# Reading a minibinder's interface with a DUF6922 protein

The starting design is a helical minibinder of 88 residues that lays its first helix against a DUF6922 domain-containing protein from Mucilaginibacter.

Target: MDKPILSKQAFWDVDMDSIDYEKNALFVMESVINSGSLEDFRSIKRFYGDKKIAKTIINTKELGPKEVNFCCHVFKLKLQDFIYPIKKHSPALSADYYGA

Starting binder: MSKKEKIEDILDSMFFELGRAAGDEEARQKILEKAADKLASIFGGNPELKKEILEKLVDVMKIYDSVDPENAAEEYKKFVKDLLDQIN

This is the structural model for those sequences.
């Protein structure tokens, strides 16, 4: 209740007891979306709520195109809602999925 | 939880797991099959319905992986709407 229940998967090199989960919300969300488990993702949805995640994650500089697309679907955001430029195409998205 | 919310949760979990399984086609197939099974259960769970849903999920995954995120979002919304319409 006071903290999200998170594994060390995305936080192996972090003192998780020292995190201020309100002040560092963007960092926590980015870490889970980039590297966390499914259970970590469910935990941040329960702790922060979808509305707070949507309003916070649009400030990211740390998500790639696939992670941004994921957030747009899950949190009903548009690409233009993101404050910082994000590449529309990555070599991985263009090459891997058309050639795989 | 509404049926729409259940469907969205299943799909969100599926896409999250697919992102972790990049390059592992066996794991990606298991992820799609798990999602299809859960979706089919919402509608009564027969094996033919699961097969139809799985075929559609493969198509949605390919569009999601495309370089056109807005088209992917539109196809996702259409897929969810079509599922909801089938339960009415």
């Amino acid at each position: 209740m006071d903290k999200p229940i998170l594994s060390k998967q995305a936080f192996w090199d972090v003192d998780m007891d020292s995190i201020d989960y309100e002040k560092n919300a963007l960092f926590v969300m980015e870490s889970v979306i980039n590297s966390g488990s499914l259970e970590d993702f469910r935990s941040i949805k329960r702790f922060y709520g979808d509305k707070k995640i949507a309003k916070t994650i649009i400030n990211t500089k740390e998500l790639g195109p696939k992670e941004v697309n994921f957030c747009c679907h899950v949190f009903k955001l548009k690409l233009q809602d993101f404050i910082y430029p994000i590449k529309k195409h990555s070599p991985a998205l263009s090459a891997d999925y058309y050639g795989a | 939880m509404s049926k729409k919310e259940k469907i969205e949760d299943i799909l969100d979990s599926m896409f999250f797991e697919l992102g972790r399984a990049a390059g592992d086609e066996e794991a990606r197939q298991k992820i799609l099959e798990k999602a299809a099974d859960k979706l089919a259960s919402i509608f009564g769970g027969n094996p033919e319905l699961k097969k139809e849903i799985l075929e559609k999920l493969v198509d949605v995954m390919k569009i999601y992986d495309s370089v056109d995120p807005e088209n992917a979002a539109e196809e996702y919304k259409k897929f969810v709407k079509d599922l909801l319409d089938q339960i009415n």

On that helix, Phe15 touches the target's Phe70, and Phe16 sits among Gly36, Ser37, Leu38, Phe41 and Phe70. The binder's Arg20 hydrogen-bonds to the target backbone, while Glu8 and Asp12 form salt bridges with the target's Lys76 and Lys45. From the third and fourth helices, Tyr64, Pro69 and Tyr76 reach the area around the target's Asn69 and His73.

Every structure and outcome here is computed, and none has been tested experimentally. Each candidate carries substitutions in the parent, the best binder so far, and is compared with it.

## Alanine 72 to glycine

Does this substitution hurt binding? No, predicted binding is essentially unchanged. Either residue only grazes the target's His73 from the fourth helix, so the methyl group seems to add little. Glu8 loses its salt bridge at no evident cost. The parent stays.

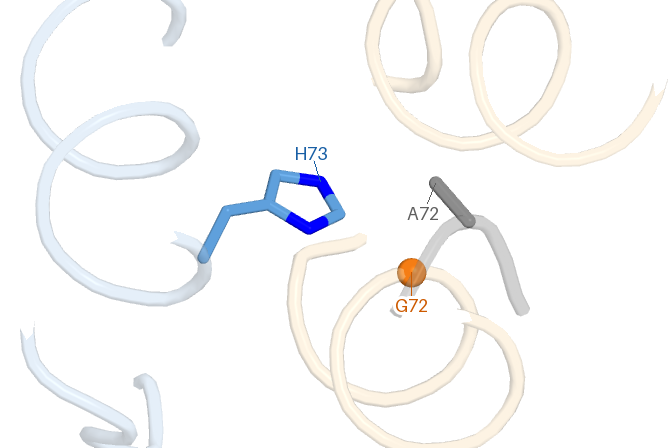
Alanine 72 to glycine beside target His73, with the old side chain gray, the new one orange and target residues blue. Only one of the repeated predictions is pictured each time, with dashes for its possible hydrogen bonds; the discussion ignores those that don't recur across predictions.

## Tyrosine 64 to tryptophan

What's the likely effect of a larger ring? Likely no real change in binding. Tryptophan still meets the target's Asn69 and His73 but gives up Phe70 and the hydrogen bonds to Lys66 and Asn69. The Glu8 bridge also goes. These losses leave no clear mark, and the parent stays.

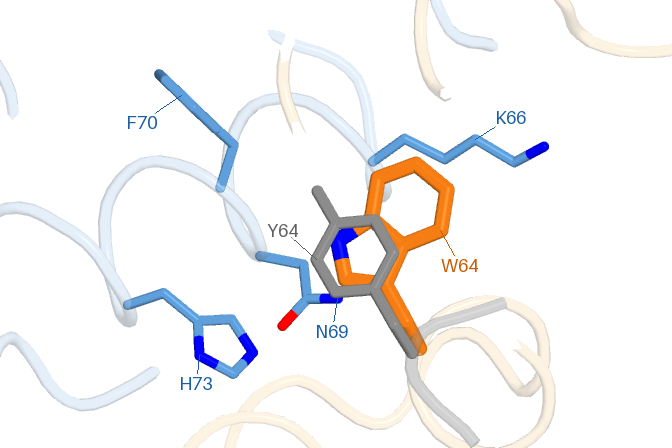
Tyrosine 64 to tryptophan, with target Lys66, Asn69, Phe70 and His73.

## Aspartate 9 to glutamine, aspartate 12 to isoleucine

How does this candidate compare with the parent? Its predicted affinity matches closely. Position 9 stays peripheral, while Ile12 trades the bridge to the target's Lys45 for nonpolar contact with Phe70, keeping Val74. The binder shifts, and Ser13 and Glu8 lose their partners. Gains and losses may cancel, and neither substitution is kept.

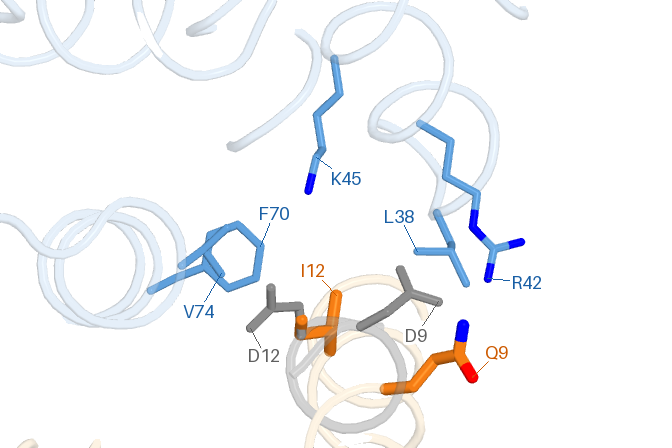
Aspartate 9 to glutamine and aspartate 12 to isoleucine, with target Arg42, Lys45, Phe70 and Val74.

## Phenylalanine 43 to glycine, isoleucine 63 to alanine, proline 69 to valine

Keep, cut or indifferent? Keep, as predicted binding improves. Positions 43 and 63 make no lasting target contact before or after. Pro69 touches only the target's Asn69, whereas branched, nonpolar valine also reaches Cys72 and Leu79. That is a plausible source of the gain, though the substitutions are not separated. All three enter the new parent.

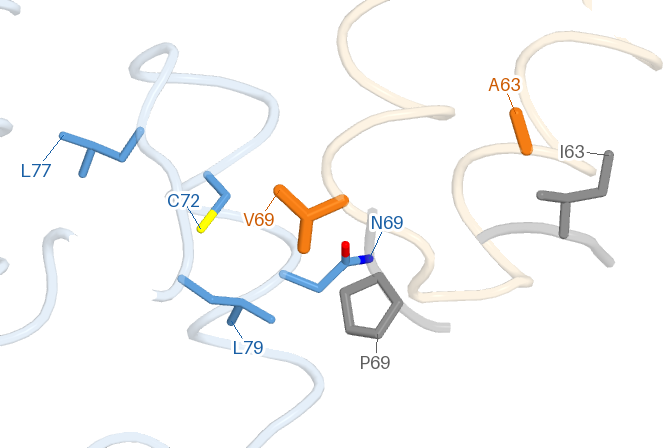
Proline 69 to valine and isoleucine 63 to alanine, with target Asn69, Cys72, Leu77 and Leu79.

## Glycine 19 to leucine

Does this leave binding intact? Yes, and it is predicted to improve it. Glycine offers the target nothing here, while leucine extends from the first helix to the target's Lys66, Glu67 and Phe70. It probably fills vacant space beside the aromatic ring, and it suits a helix better too. Leu19 carries forward.

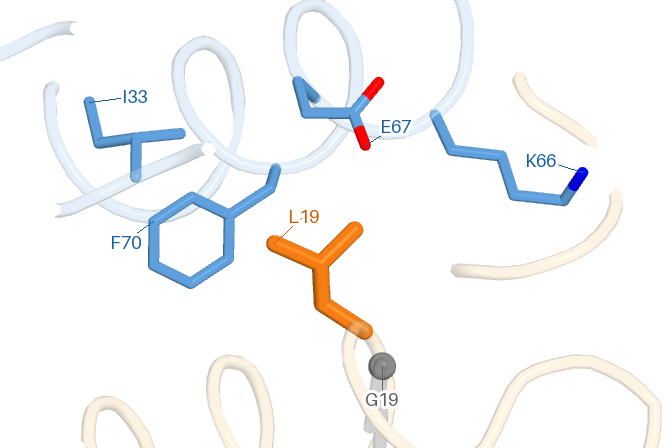
Glycine 19 to leucine, with target Ile33, Lys66, Glu67 and Phe70.

## Aspartate 12 to phenylalanine

Does this substitution hurt binding? No, modelled binding stays about level. The ring spreads across the target's Leu38, Phe41, Arg42, Lys45 and Val74, but the salt bridge to Lys45 is gone. As with isoleucine, more nonpolar contact here brings no clear benefit. The parent keeps aspartate.

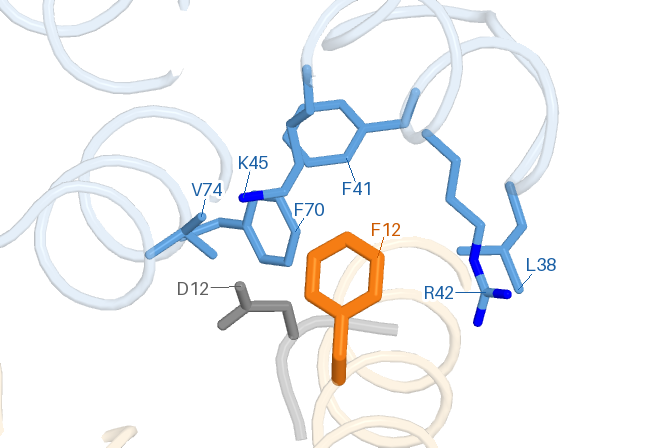
Aspartate 12 to phenylalanine, with target Leu38, Phe41, Arg42, Lys45 and Val74.

## Phenylalanine 16 to asparagine, leucine 19 to valine, valine 67 to glutamate

What's the likely effect of this trio? Likely a large loss in binding, so it is dropped. No reliable bound structure emerges. Small, polar asparagine seems a poor replacement for a ring among the target's Leu38, Phe41 and Phe70, but the shortened residue 19 and the new loop charge at 67 could contribute.

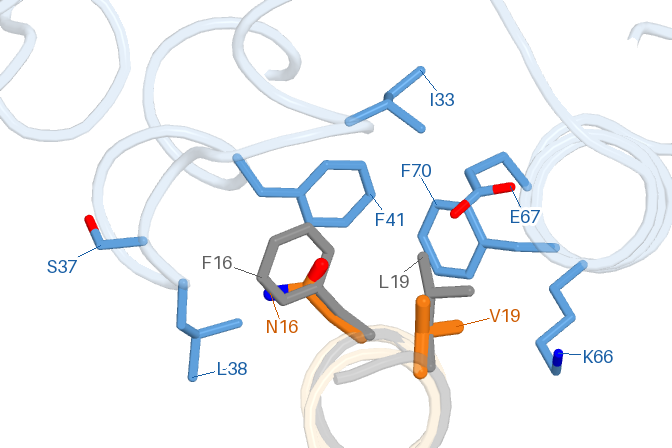
Phenylalanine 16 to asparagine and leucine 19 to valine, overlaid on the parent's pose with target Leu38, Phe41, Lys66 and Phe70.

## Serine 13 to arginine, phenylalanine 16 to asparagine, glutamate 70 to glutamine

How does this candidate compare with the parent? Its predicted affinity falls far short, and it is discarded. Its placement is uncertain, so only the parent's contacts offer clues. Besides removing the Phe16 ring, it puts a positive charge where Ser13 hydrogen-bonds to the target's Arg42, inviting repulsion. The binder's Glu70 has no stable contact to lose.

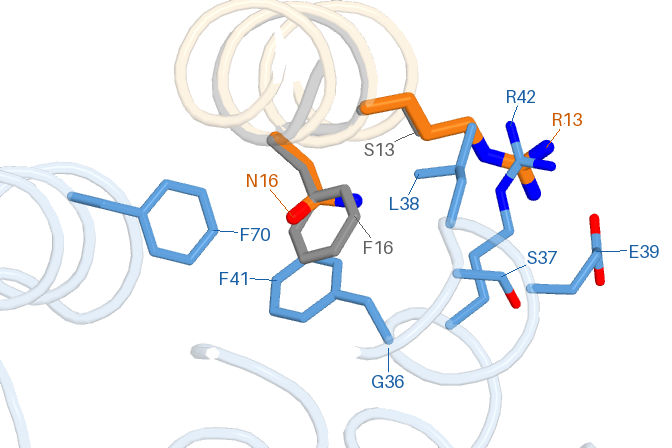
Serine 13 to arginine and phenylalanine 16 to asparagine, overlaid on the parent's pose with target Leu38, Phe41, Arg42 and Phe70.

## Arginine 20 to tyrosine

Keep, cut or indifferent? Cut, as predicted binding worsens. Arginine hydrogen-bonds to the backbone of the target's Val32, Ile33 and Gly36, where a helix ends in a loop. Tyrosine bonds to Ile33, Asn34 and Ser35 instead. Helix ends like this expose carbonyl oxygens, which arginine's broad, positive tip probably satisfies better than a hydroxyl.

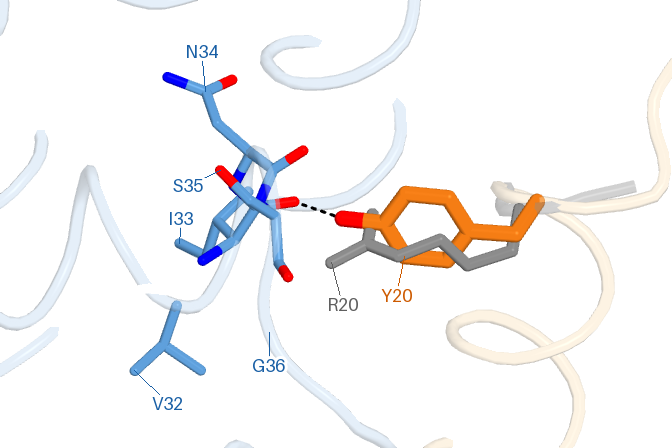
Arginine 20 to tyrosine, with target residues Val32 through Gly36.

## Glutamate 17 to tyrosine, arginine 20 to lysine, alanine 22 to leucine

Does this set leave binding intact? No, it badly impairs predicted binding and is dropped. Tyr17 and Leu22 keep their predecessors' target partners, Leu38 and Lys66. Lys20 bonds to the backbone of Ile33 and Asn34 but misses Val32 and Gly36, and the binder shifts. Positive charge alone may not replace arginine, although the bulkier neighbors could also be responsible.

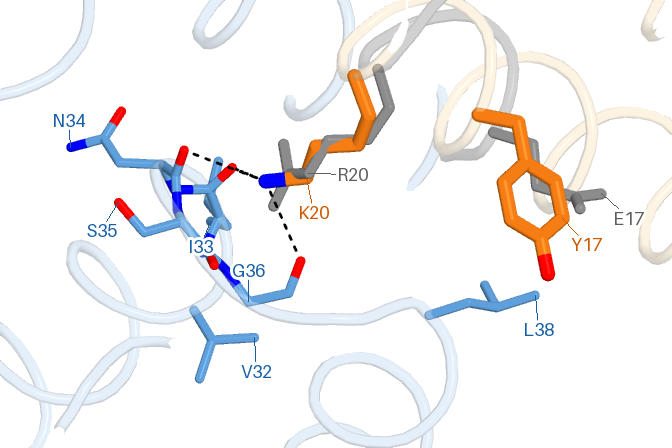
Arginine 20 to lysine and glutamate 17 to tyrosine, with target Val32 through Gly36 and Leu38.

## Aspartate 12 to alanine, serine 13 to aspartate

Does this pair hurt binding? No, it is predicted to help. In effect, the negative charge moves one step along the helix. Ala12 gives up the target's Lys45, and proximity to the like-charged Asp50, but nestles against Phe41 and Val74. Asp13 turns serine's hydrogen bond with Arg42 into a salt bridge, and the Glu8 bridge returns. Each residue seems better matched to its surroundings, and the pair carries forward together.

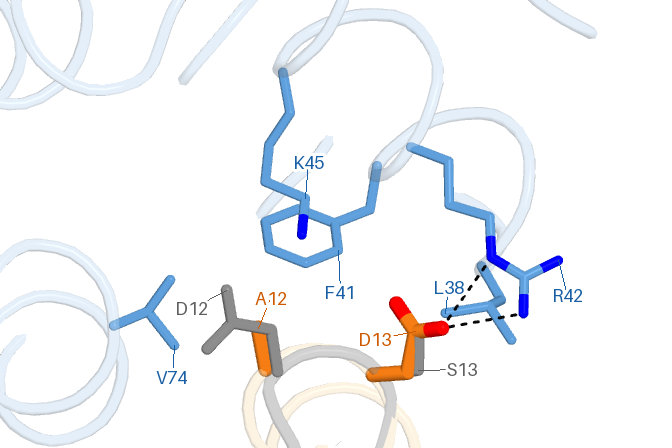
Aspartate 12 to alanine and serine 13 to aspartate, with target Leu38, Phe41, Arg42, Lys45 and Val74.

## Aspartate 9 to glutamate, phenylalanine 16 to glutamine, arginine 20 to tyrosine

What's the likely effect here? Likely a steep loss in binding, and the parent stays. The model cannot place this candidate with confidence. Asp9 only skims the target's Lys45, so suspicion falls on Tyr20, already unfavorable alone, and on polar glutamine in the nonpolar site of Phe16.

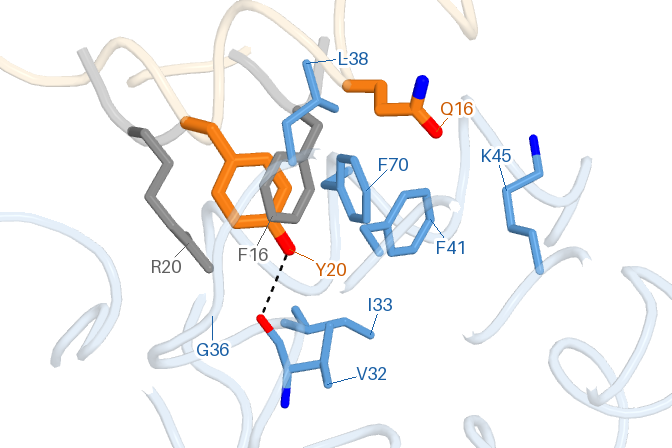
Phenylalanine 16 to glutamine and arginine 20 to tyrosine, with target Val32, Ile33, Gly36, Leu38, Phe41 and Phe70.

## Phenylalanine 15 to threonine, arginine 20 to threonine

How does this candidate compare with the parent? It falls short in predicted affinity and is set aside. The parent's Phe15 spans the target's Phe70, His73 and Val74, while threonine retains only Phe70. Thr20 makes no lasting target contact. Both side chains appear too short, though their shares of the loss are unknown.

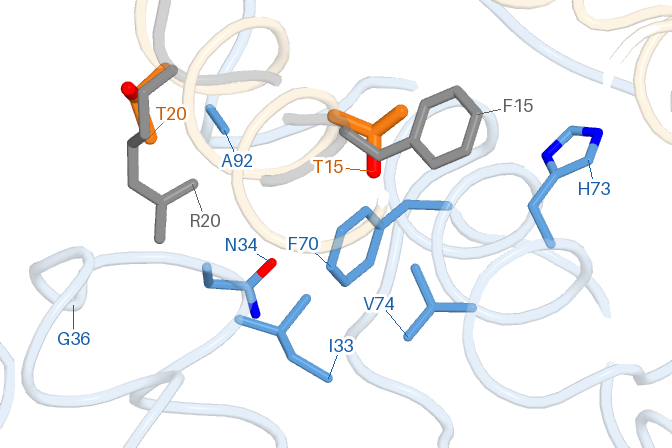
Phenylalanine 15 and arginine 20 to threonine, with target Ile33, Gly36, Phe70, His73 and Val74.

## Phenylalanine 15 to tyrosine

Keep, cut or indifferent? Indifferent, as predicted binding is flat. Tyrosine covers the same target residues, Phe70, His73 and Val74, and its hydroxyl finds no new partner. The binder's Tyr76 slips off His73. Either ring seems to fit, and the parent keeps phenylalanine.

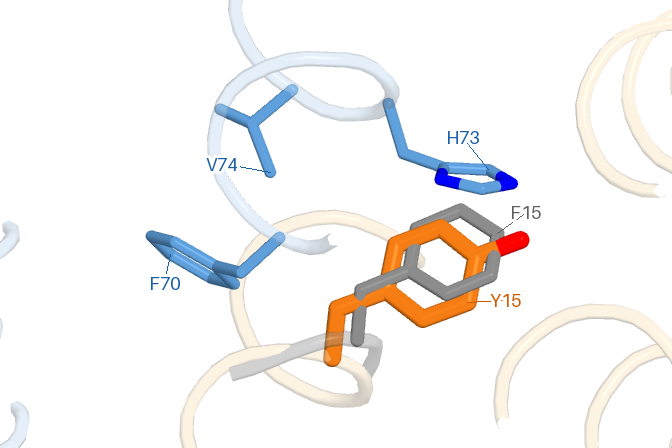
Phenylalanine 15 to tyrosine, with target Phe70, His73 and Val74.

## Phenylalanine 15 to leucine, phenylalanine 16 to leucine, arginine 20 to alanine

Does this set leave binding intact? No, predicted binding suffers heavily, and the candidate is dropped. No trustworthy complex is found. Two rings that meet the target's Phe70 become smaller side chains, and alanine cannot replace arginine's hydrogen bonds. Together, these changes probably remove too much of the first helix's grip.

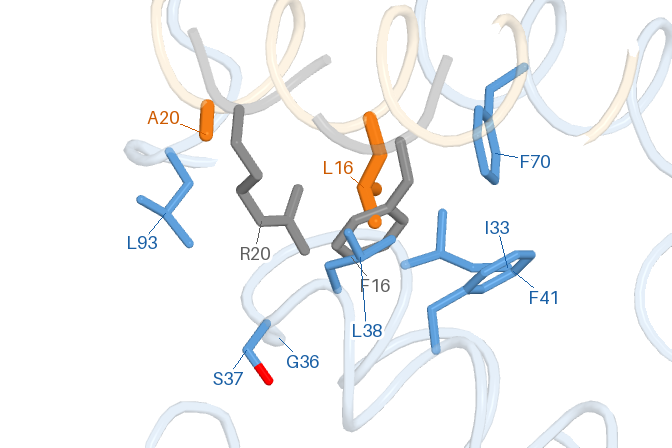
Phenylalanine 16 to leucine and arginine 20 to alanine, with target Ile33, Gly36, Leu38, Phe41 and Phe70.

## Glutamate 8 to lysine, leucine 19 to valine, alanine 72 to glutamate

Does this combination hurt binding? Yes, severely in the prediction, so the parent stays. The binding position is again unresolved. Lys8 reverses the charge facing the target's Lys76, valine has less reach than leucine toward Phe70, and Glu72 brings bulk and charge near His73. Any of these could contribute.

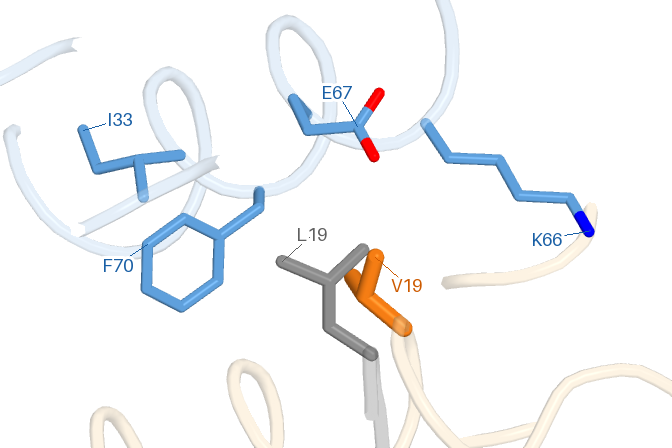
Leucine 19 to valine, with target Ile33, Lys66, Glu67 and Phe70.

## Glutamate 8 to lysine, phenylalanine 16 to leucine, alanine 73 to glutamine

What's the likely effect of these three? Likely a large loss in binding, and none is kept. Lys8 sits near the target's Lys76, replacing attraction with like charges. Leu16 holds Leu38, Phe41 and Phe70 but loses Gly36 and Ser37. Gln73 gains hydrogen bonds to the backbone of the target's Cys72 and Leu77, which apparently cannot compensate.

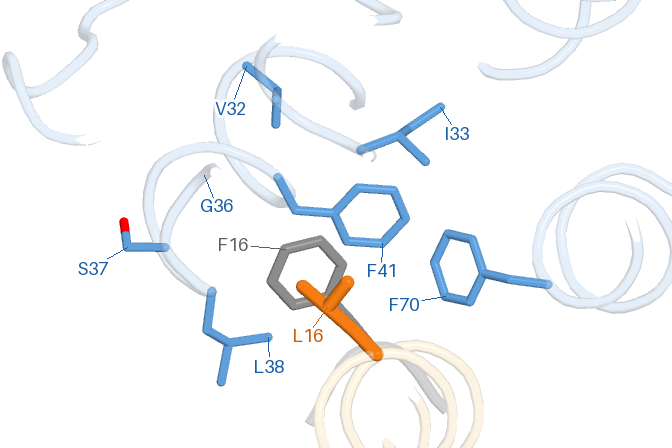
Phenylalanine 16 to leucine, with target Gly36, Ser37, Leu38, Phe41 and Phe70.

## Phenylalanine 15 to tyrosine, tyrosine 64 to phenylalanine, alanine 72 to glycine

How does this candidate compare with the parent? It far outperforms it in predicted affinity, and all three substitutions are kept. Tyr15 retains its site. Phe64 still meets the target's Phe70 and His73 and keeps a backbone hydrogen bond to Asn69, though it no longer rests against that residue. Gly72 loses a backbone hydrogen bond to His73. Nearby, the binder's Tyr76 leaves His73 to hydrogen-bond with Lys76, and Val67 reaches the target's Pro65.

Tyr15 and Gly72 were each neutral alone, the latter in the starting design, and Phe64 is never tried alone. The gain could come from Phe64 or from the combination, and the contacts don't explain its size.

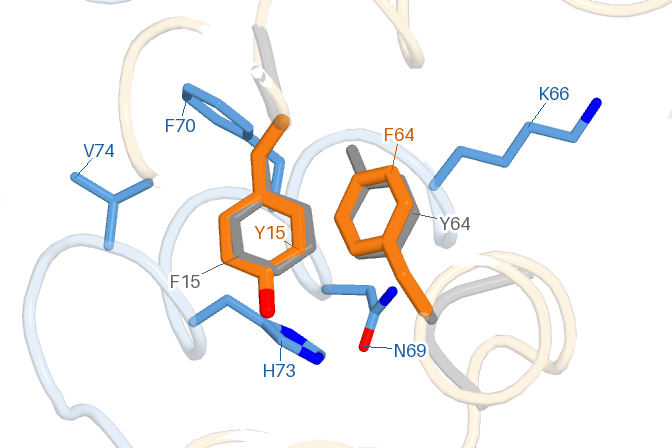
Tyrosine 64 to phenylalanine and phenylalanine 15 to tyrosine, with target Lys66, Asn69, Phe70, His73 and Val74.

## The resulting design

That last candidate is the best overall, with a confidently modelled interface and far better predicted binding than the start.

Final binder: MSKKEKIEDILADMYFELLRAAGDEEARQKILEKAADKLASIGGGNPELKKEILEKLVDVMKAFDSVDVENGAEEYKKFVKDLLDQIN

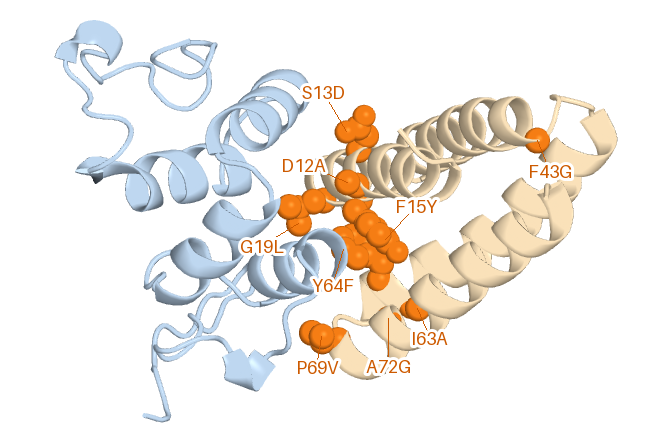
The final complex, with the target pale blue, the binder pale orange and side chains that differ from the start as orange spheres.

## What this target wants

The predictions favor a nonpolar face built around the target's Phe70: an aromatic ring at binder position 15, phenylalanine at 16 and leucine at 19. Phe64 and Val69 extend that face toward the target's His73, Cys72 and Leu79, though both arrived alongside other substitutions.

Around it, they favor arginine at 20 for the target backbone near Val32 to Gly36, and small Ala12 paired with Asp13, which bridges to both Arg42 and Lys45 in the final model. The Glu8 bridge looks dispensable, and extra bulk at 12 or 64 brings no clear gain.

Avoid replacing Arg20, since even a lone swap to tyrosine lowers predicted binding. The predictions also argue against smaller or polar residues at 16, valine at 19, and positive charges at 8 or 13, although those warnings all come from combined substitutions.